Student: The target is the bacterial type III effector HopPmaJ.

Target sequence: MMTPEQFAERIGNDTSLDFEDTIAVIDAHFEYTPCAFRNGEQQNAAGENGGSCKILAFGQLMKLNEQQTLKCFGRFYQDVLATPEGSDHGNIRNFMRSGWSGVKFESEALKRI

Starting minibinder: MSSRRRTRRLFRRYYRLIRRYARRRGLTLTQRERQRALAALFIRAGAARTEAEALRLVNEYFN

Predicted structure:
């Protein structure tokens, strides 16, 4: 029953929220249309990295700062922090480098219901 | 459709299975190969009926 606004208020400082909580809020309140997007050096085809597509689009719409947006990935952000030499979760790693300035969607991935 | 809790549980289980299989065989799987393997397992488990449906569920966990 958490609204996008309530989620946005909590995500920066509530460590009990994990990846699935973010996705649940998005799916309950937005219509999702997979689309291609660029994130720093990584180009994403429509449907390729669904978690990142939803979360980056959500962060843009809700005007989340970069840290709030990274926390939307929950445990996957923590996994990236623990593995600085890793190559998995490339969109999380690219967003840490380029932030919002590196993100461009080709079309509207999320439409508020 | 399966609940989000079931999908999380299946993803975790099958991701570990695929990693162990690859390790035992000395294989390095691409992300696309991992995604397709997971999708096939989701279909076998009854969590999805088609590859397209299975990939949508699985790809949500890829970042």
């Amino acid at each position: 029953m958490m609204t996008p606004e309530q989620f946005a208020e909590r995500i920066g400082n509530d460590t009990s929220l994990d990846f699935e909580d973010t996705i649940a809020v998005i799916d309950a309140h937005f219509e999702y249309t997979p689309c291609a997007f660029r994130n720093g050096e990584q180009q994403n085809a429509a449907g390729e990295n669904g978690g990142s597509c939803k979360i980056l689009a959500f962060g843009q719409l809700m005007k989340l700062n970069e840290q709030q947006t990274l926390k939307c990935f929950g445990r996957f952000y923590q996994d990236v922090l623990a593995t600085p030499e890793g190559s998995d979760h490339g969109n999380i790693r690219n967003f840490m480098r380029s932030g919002w300035s590196g993100v461009k969607f080709e079309s509207e991935a999320l439409k508020r219901i | 459709m399966s609940s989000r809790r079931r999908t999380r549980r299946l993803f975790r289980r099958y991701y570990r299975l695929i990693r162990r299989y690859a390790r035992r065989r000395g294989l390095t799987l691409t992300q696309r190969e991992r995604q397709r393997a997971l999708a096939a397992l989701f279909i076998r488990a009854g969590a999805a009926r088609t590859e397209a449906e299975a990939l949508r569920l699985v790809n949500e966990y890829f970042n």

Tutor: Every structure and every verdict on binding here comes from prediction, not measurement.

Student: The first trial is p.Phe11Met, in the binder's first helix. What happens?

Tutor: Phe11 has no consistent contact with the target. The edited design is predicted to bind much more weakly, and it cannot be placed reliably on the target. Contacts don't explain this, though the ring may support the binder's own fold. The starting design remains the incumbent, the best so far and the basis for the next edit.

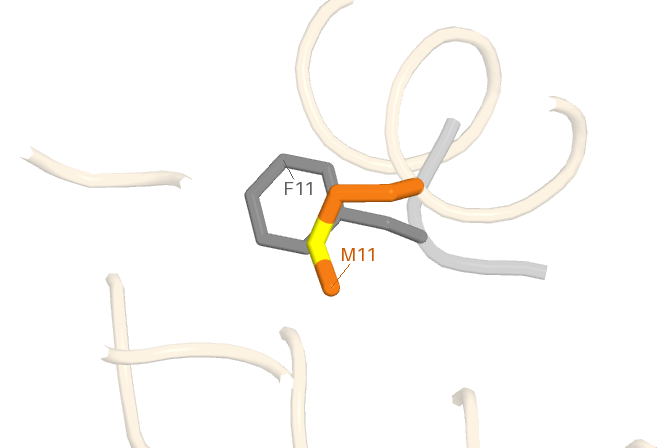
The p.Phe11Met edit, old side chain gray and new orange; target residues, blue in these close-ups, are too distant to appear here. Each close-up shows one of several predicted models, with close polar atoms joined by dashes; a bond that most other predictions lack is treated as absent in the text.

Student: What about p.Asn63Val, at the binder's C-terminal tip?

Tutor: Asn63 lies against target Phe73, His89 and Ile92 and hydrogen-bonds to the backbones of Ser52, Gly90 and Asn91. The edit is predicted to improve binding greatly and is carried forward. Valine keeps that packing and the Gly90 bond, adding target Phe19, Gly51 and Phe76. This largely hydrophobic pocket probably suits a nonpolar side chain better than an amide.

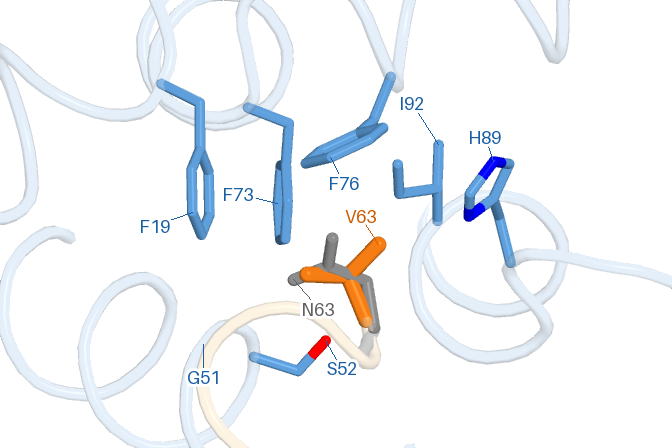
The p.Asn63Val edit among target Phe19, Phe73, Phe76, His89 and Ile92.

Student: And p.Val63Ile?

Tutor: Val63 occupies the pocket just described. With isoleucine, the design is predicted to bind far more weakly, so valine stays. Isoleucine still reaches the target's three phenylalanines and Ile92 but loses Gly51 and His89, suggesting that one extra carbon spoils the fit.

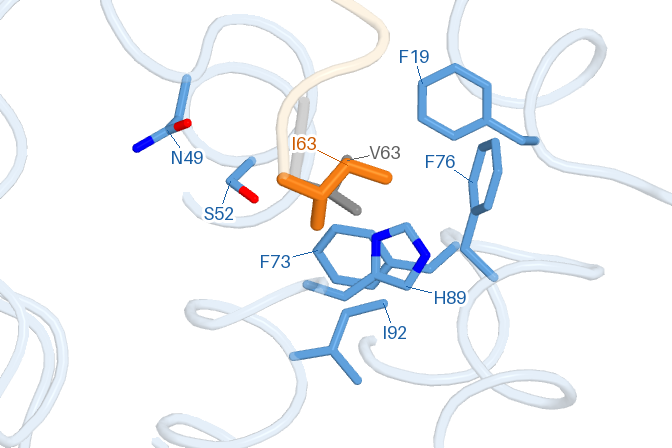
The p.Val63Ile edit with target Phe19, Phe73, Phe76, His89 and Ile92.

Student: How does p.Arg4Leu fare, in the first helix?

Tutor: Arg4 rests against target Glu20, Ile23 and Ala24 and forms a salt bridge with Asp27. Replacing it is predicted to impair binding severely. Leucine touches only Glu20, and probably lacks both the reach and the positive charge for this acidic target helix.

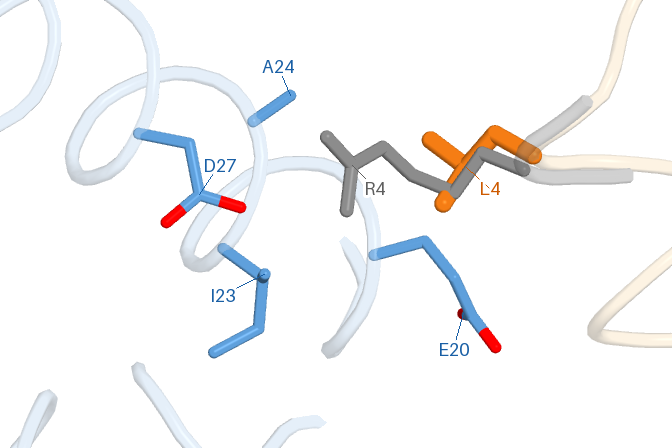
The p.Arg4Leu edit beside target Glu20, Ile23, Ala24 and Asp27.

Student: What does p.Asn59Arg do in the third helix?

Tutor: Asn59 hydrogen-bonds to the backbone of target Gly47, while its own backbone pairs with Gly50. The variant is predicted to bind more weakly than the incumbent. Arginine keeps the Gly50 bond and touches target Glu48, and binder Val63 gains a backbone bond to target Asn91. Apparently these gains don't repay losing the short amide's bond to Gly47.

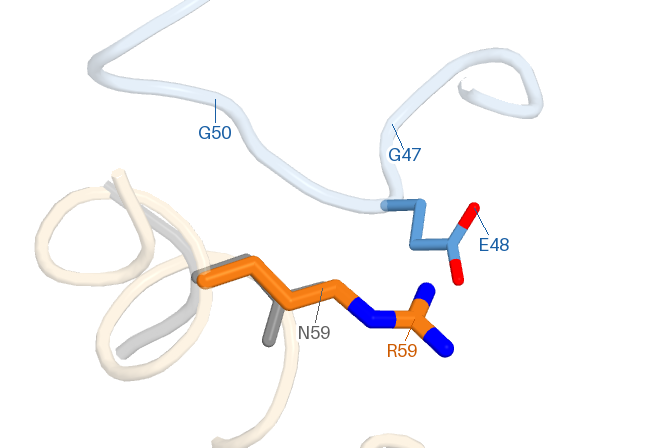
The p.Asn59Arg edit near target Gly47, Glu48 and Gly50.

Student: And next door, p.Glu60Trp?

Tutor: Glu60 forms a salt bridge with target Lys54, touches Ile23 and makes a backbone bond with Gly51, while sitting near the like-charged Asp27. Tryptophan is predicted to impair binding greatly. It meets target Phe19 and Ile23, but the salt bridge and backbone bond vanish, as does binder Arg4's packing. Despite new contacts from binder Phe11, Tyr15 and Arg19, the bulky ring seems a poor substitute for a polar anchor.

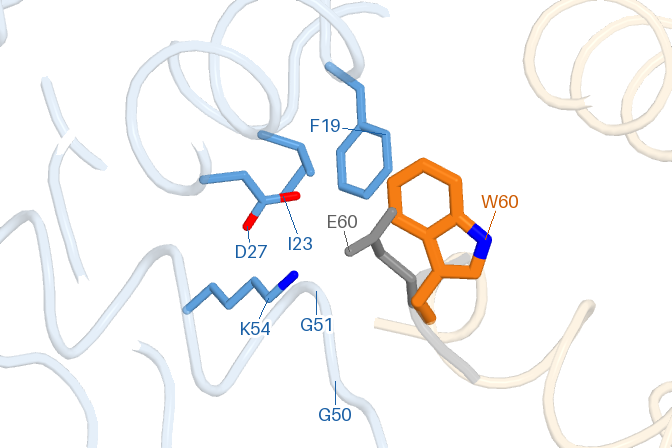
The p.Glu60Trp edit with target Phe19, Ile23, Asp27, Gly51 and Lys54.

Student: What about reversing the charge with p.Glu60Lys?

Tutor: Glu60 has both target Asp27 and Lys54 as neighbours. The lysine version is predicted to bind much more weakly, and no dependable bound arrangement emerges. Both replacements remove the acid, which suggests that attraction to Lys54 outweighs repulsion from Asp27. Glutamate stays.

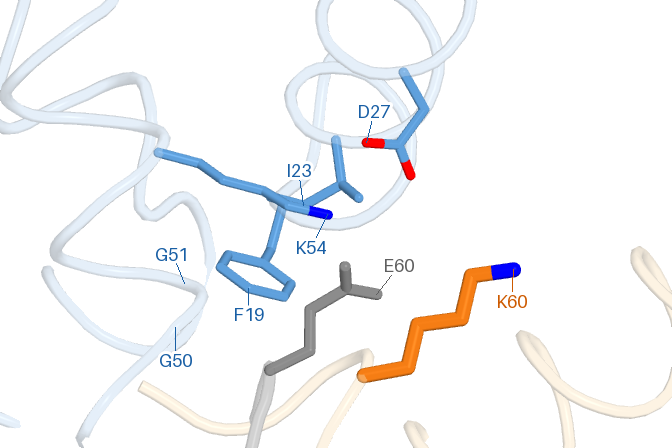
The p.Glu60Lys edit with target Ile23, Asp27, Gly51 and Lys54.

Student: How does p.Tyr61Met turn out?

Tutor: Tyr61, ending the third helix, contacts target Phe19, Glu20 and Phe76 and hydrogen-bonds to Glu20. This edit is predicted to impair binding sharply. Methionine retains only Phe19, and binder Val63 loses its bond to target Gly90, among other changes. The ring and its hydroxyl may help seat the binder's tail.

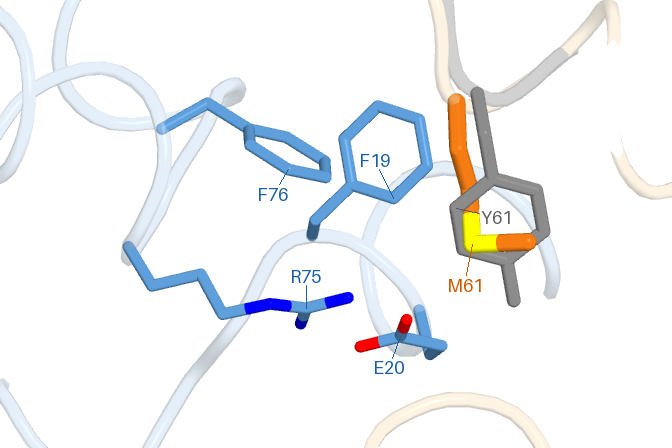
The p.Tyr61Met edit near target Phe19, Glu20, Arg75 and Phe76.

Student: Back in the first helix, what of p.Arg8Ser?

Tutor: Arg8 lies against target Glu20 in a salt bridge, close to the like-charged target Arg75. With serine, the design is predicted to bind more weakly. Serine still touches Glu20 and hydrogen-bonds to it, but binder Tyr61 loses its own bond there. A neutral hydroxyl probably cannot replace the charge pair.

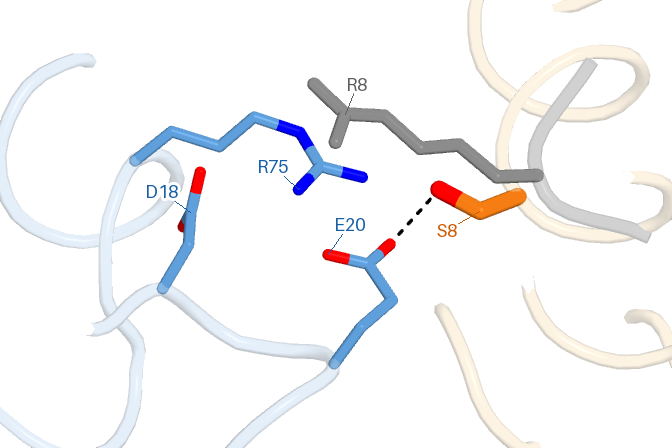
The p.Arg8Ser edit beside target Asp18, Glu20 and Arg75.

Student: And p.Phe62Glu, in the tail?

Tutor: Phe62 only grazes the target from Glu48 through Ser52. Glutamate is predicted to impair binding, leaving the incumbent unchanged. It brushes target Asn49 alone, and although binder Arg5 gains a salt bridge to target Glu20, binder Arg4 and Glu60 both leave target Ile23. An acid may be unwelcome near target Glu48.

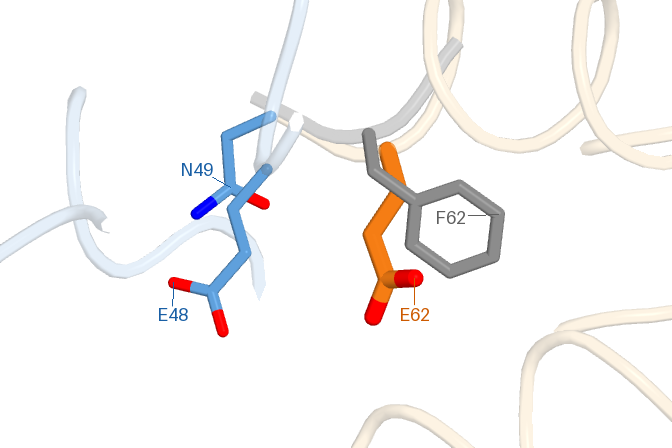
The p.Phe62Glu edit next to target Glu48 and Asn49.

Student: What happens with p.Val63Ala?

Tutor: Val63 contacts target Phe19, Gly51, Phe73, Phe76, His89 and Ile92. The alanine design is predicted to bind far more weakly, and its position on the target is uncertain. A methyl group probably underfills the pocket. Taken with isoleucine, this points to a narrow size preference centred on valine.

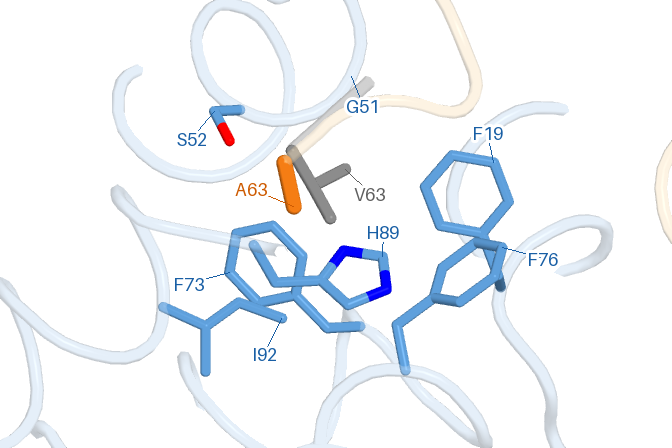
The p.Val63Ala edit among target Phe19, Phe73, Phe76, His89 and Ile92.

Student: What about p.Gln31Ala, in the second helix?

Tutor: Gln31 hydrogen-bonds to target Asn49. Trimming it is predicted to impair binding greatly, leaving no trustworthy model of the complex. That bond may help orient the binder, although an effect on its own structure is also possible.

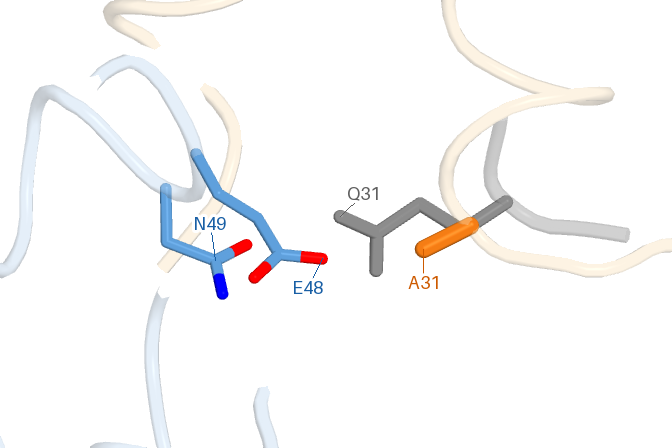
The p.Gln31Ala edit near target Glu48 and Asn49.

Student: How does p.Phe62Met fare?

Tutor: Phe62, again, just skims target Glu48 through Ser52. This design is predicted to bind more tightly and becomes the incumbent. The backbone of Met62 hydrogen-bonds to those of target Gly50, Gly51 and Ser52. The binder also shifts: its Arg4 gives up target Glu20, Ile23 and Ala24 to lie against Asp27, while its Arg8 takes over Ile23 and Ala24. A flexible, uncharged side chain may let the tail's backbone settle closer.

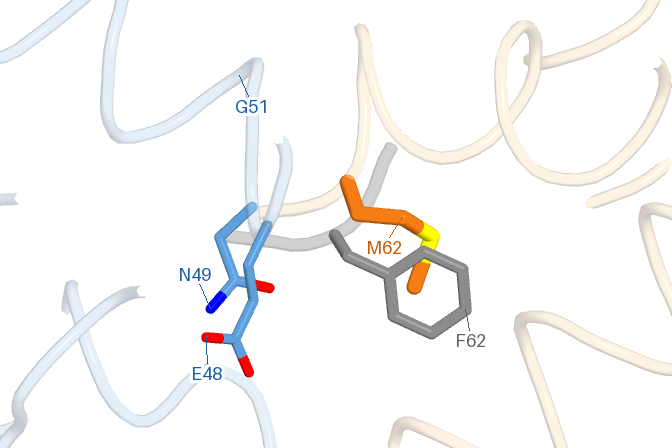
The p.Phe62Met edit with target Glu48, Asn49 and Gly51.

Student: On that incumbent, what does p.Tyr61Arg do?

Tutor: Tyr61 now rests against target Ile23. With arginine, the binder is predicted to bind much more weakly. Arginine touches target Phe19 instead, binder Arg4 loses its packing against target Asp27, and binder Arg34 loses a salt bridge to target Asp88. As with methionine here, a flexible chain seems unable to stand in for the ring.

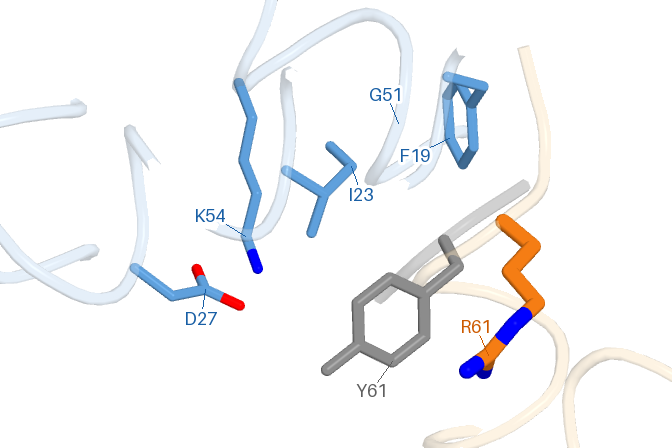
The p.Tyr61Arg edit near target Phe19, Ile23, Asp27 and Lys54.

Student: And p.Phe11Met in this background?

Tutor: Phe11 now lightly brushes target Phe19 and Phe76. The edit is predicted to impair binding severely, and the binder has no reliable placement. Such faint contacts hardly account for so large an effect.

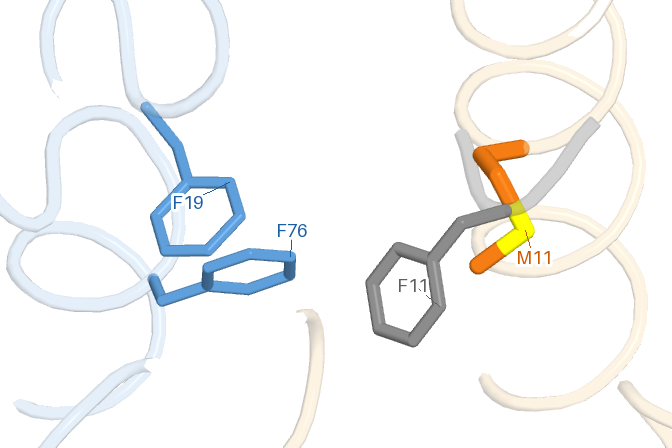
The p.Phe11Met edit beside target Phe19 and Phe76.

Student: What about p.Arg16Glu, further along the first helix?

Tutor: Arg16 makes no lasting contact with the target. The charge reversal is predicted to improve binding and joins the incumbent. Glu16 lies against target Arg75 and forms a salt bridge with it, so the gain probably comes from offering an acid to a basic residue that arginine would tend to repel.

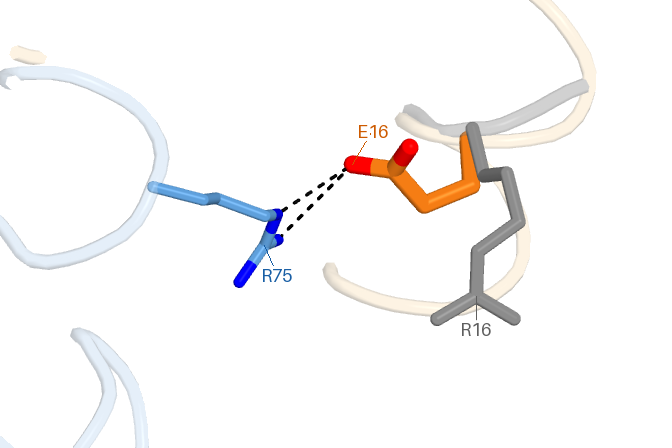
The p.Arg16Glu edit with target Arg75.

Student: With Glu16 in the binder, how does p.Phe11Met turn out?

Tutor: Phe11 is in marginal contact with target Phe19, Glu20 and Phe76. The variant is predicted to bind far more weakly, so phenylalanine stays. Met11 has no consistent target contact. Binder Arg12 gains salt bridges to target Asp18 and Glu20, but binder Glu60 loses its packing against target Tyr32 and Lys54. An indirect role, perhaps bracing the binder's helices, would fit all three trials of this edit.

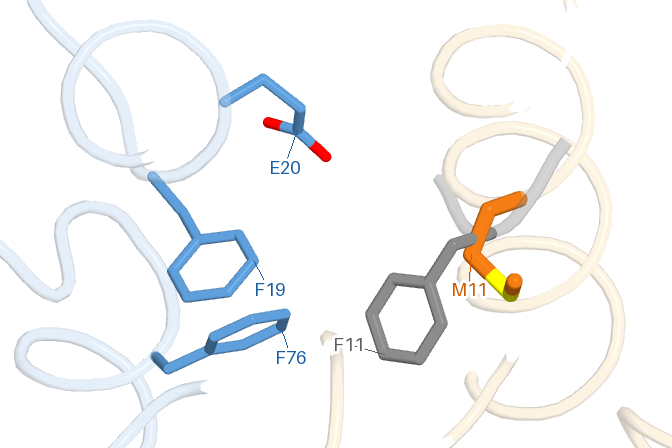
The p.Phe11Met edit near target Phe19, Glu20 and Phe76.

Student: Where does that leave the design?

Tutor: The best overall is p.Arg16Glu/p.Phe62Met/p.Asn63Val. It is predicted to bind much more tightly than the start, with a confidently modelled interface.

Final sequence: MSSRRRTRRLFRRYYELIRRYARRRGLTLTQRERQRALAALFIRAGAARTEAEALRLVNEYMV

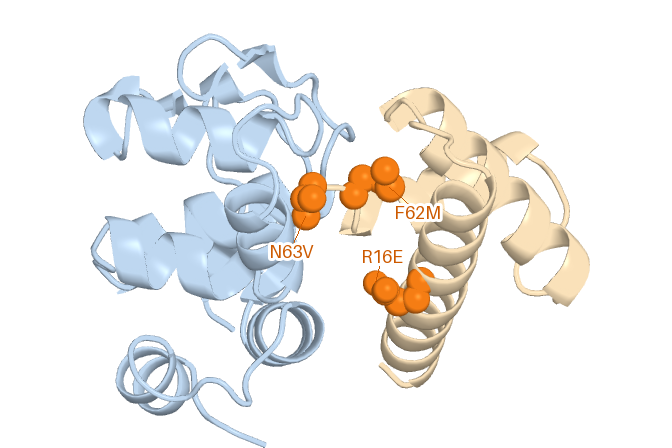
The whole final complex, target pale blue and binder pale orange, with the side chains changed by p.Arg16Glu/p.Phe62Met/p.Asn63Val as orange spheres.

Student: What does this target want from a binder?

Tutor: The predictions favor a closely fitted C-terminal tail. Binder position 63 does best with valine in the pocket around target Phe19, Phe73, Phe76 and His89. Methionine is preferred at 62, where the backbone bonds to target Gly50 through Ser52. Just before these, the binder benefits from tyrosine's ring at 61, an acid at 60 facing target Lys54, and a short amide at 59.

Elsewhere in the binder, they favor arginines at 4 and 8 against the target's acidic helix, glutamate at 16 for target Arg75, and glutamine at 31 for target Asn49. They argue against a smaller, larger or polar residue at 63, an acid at 62, and a bulky aromatic or positive side chain at 60. They also favor keeping binder Phe11, even though it scarcely meets the target.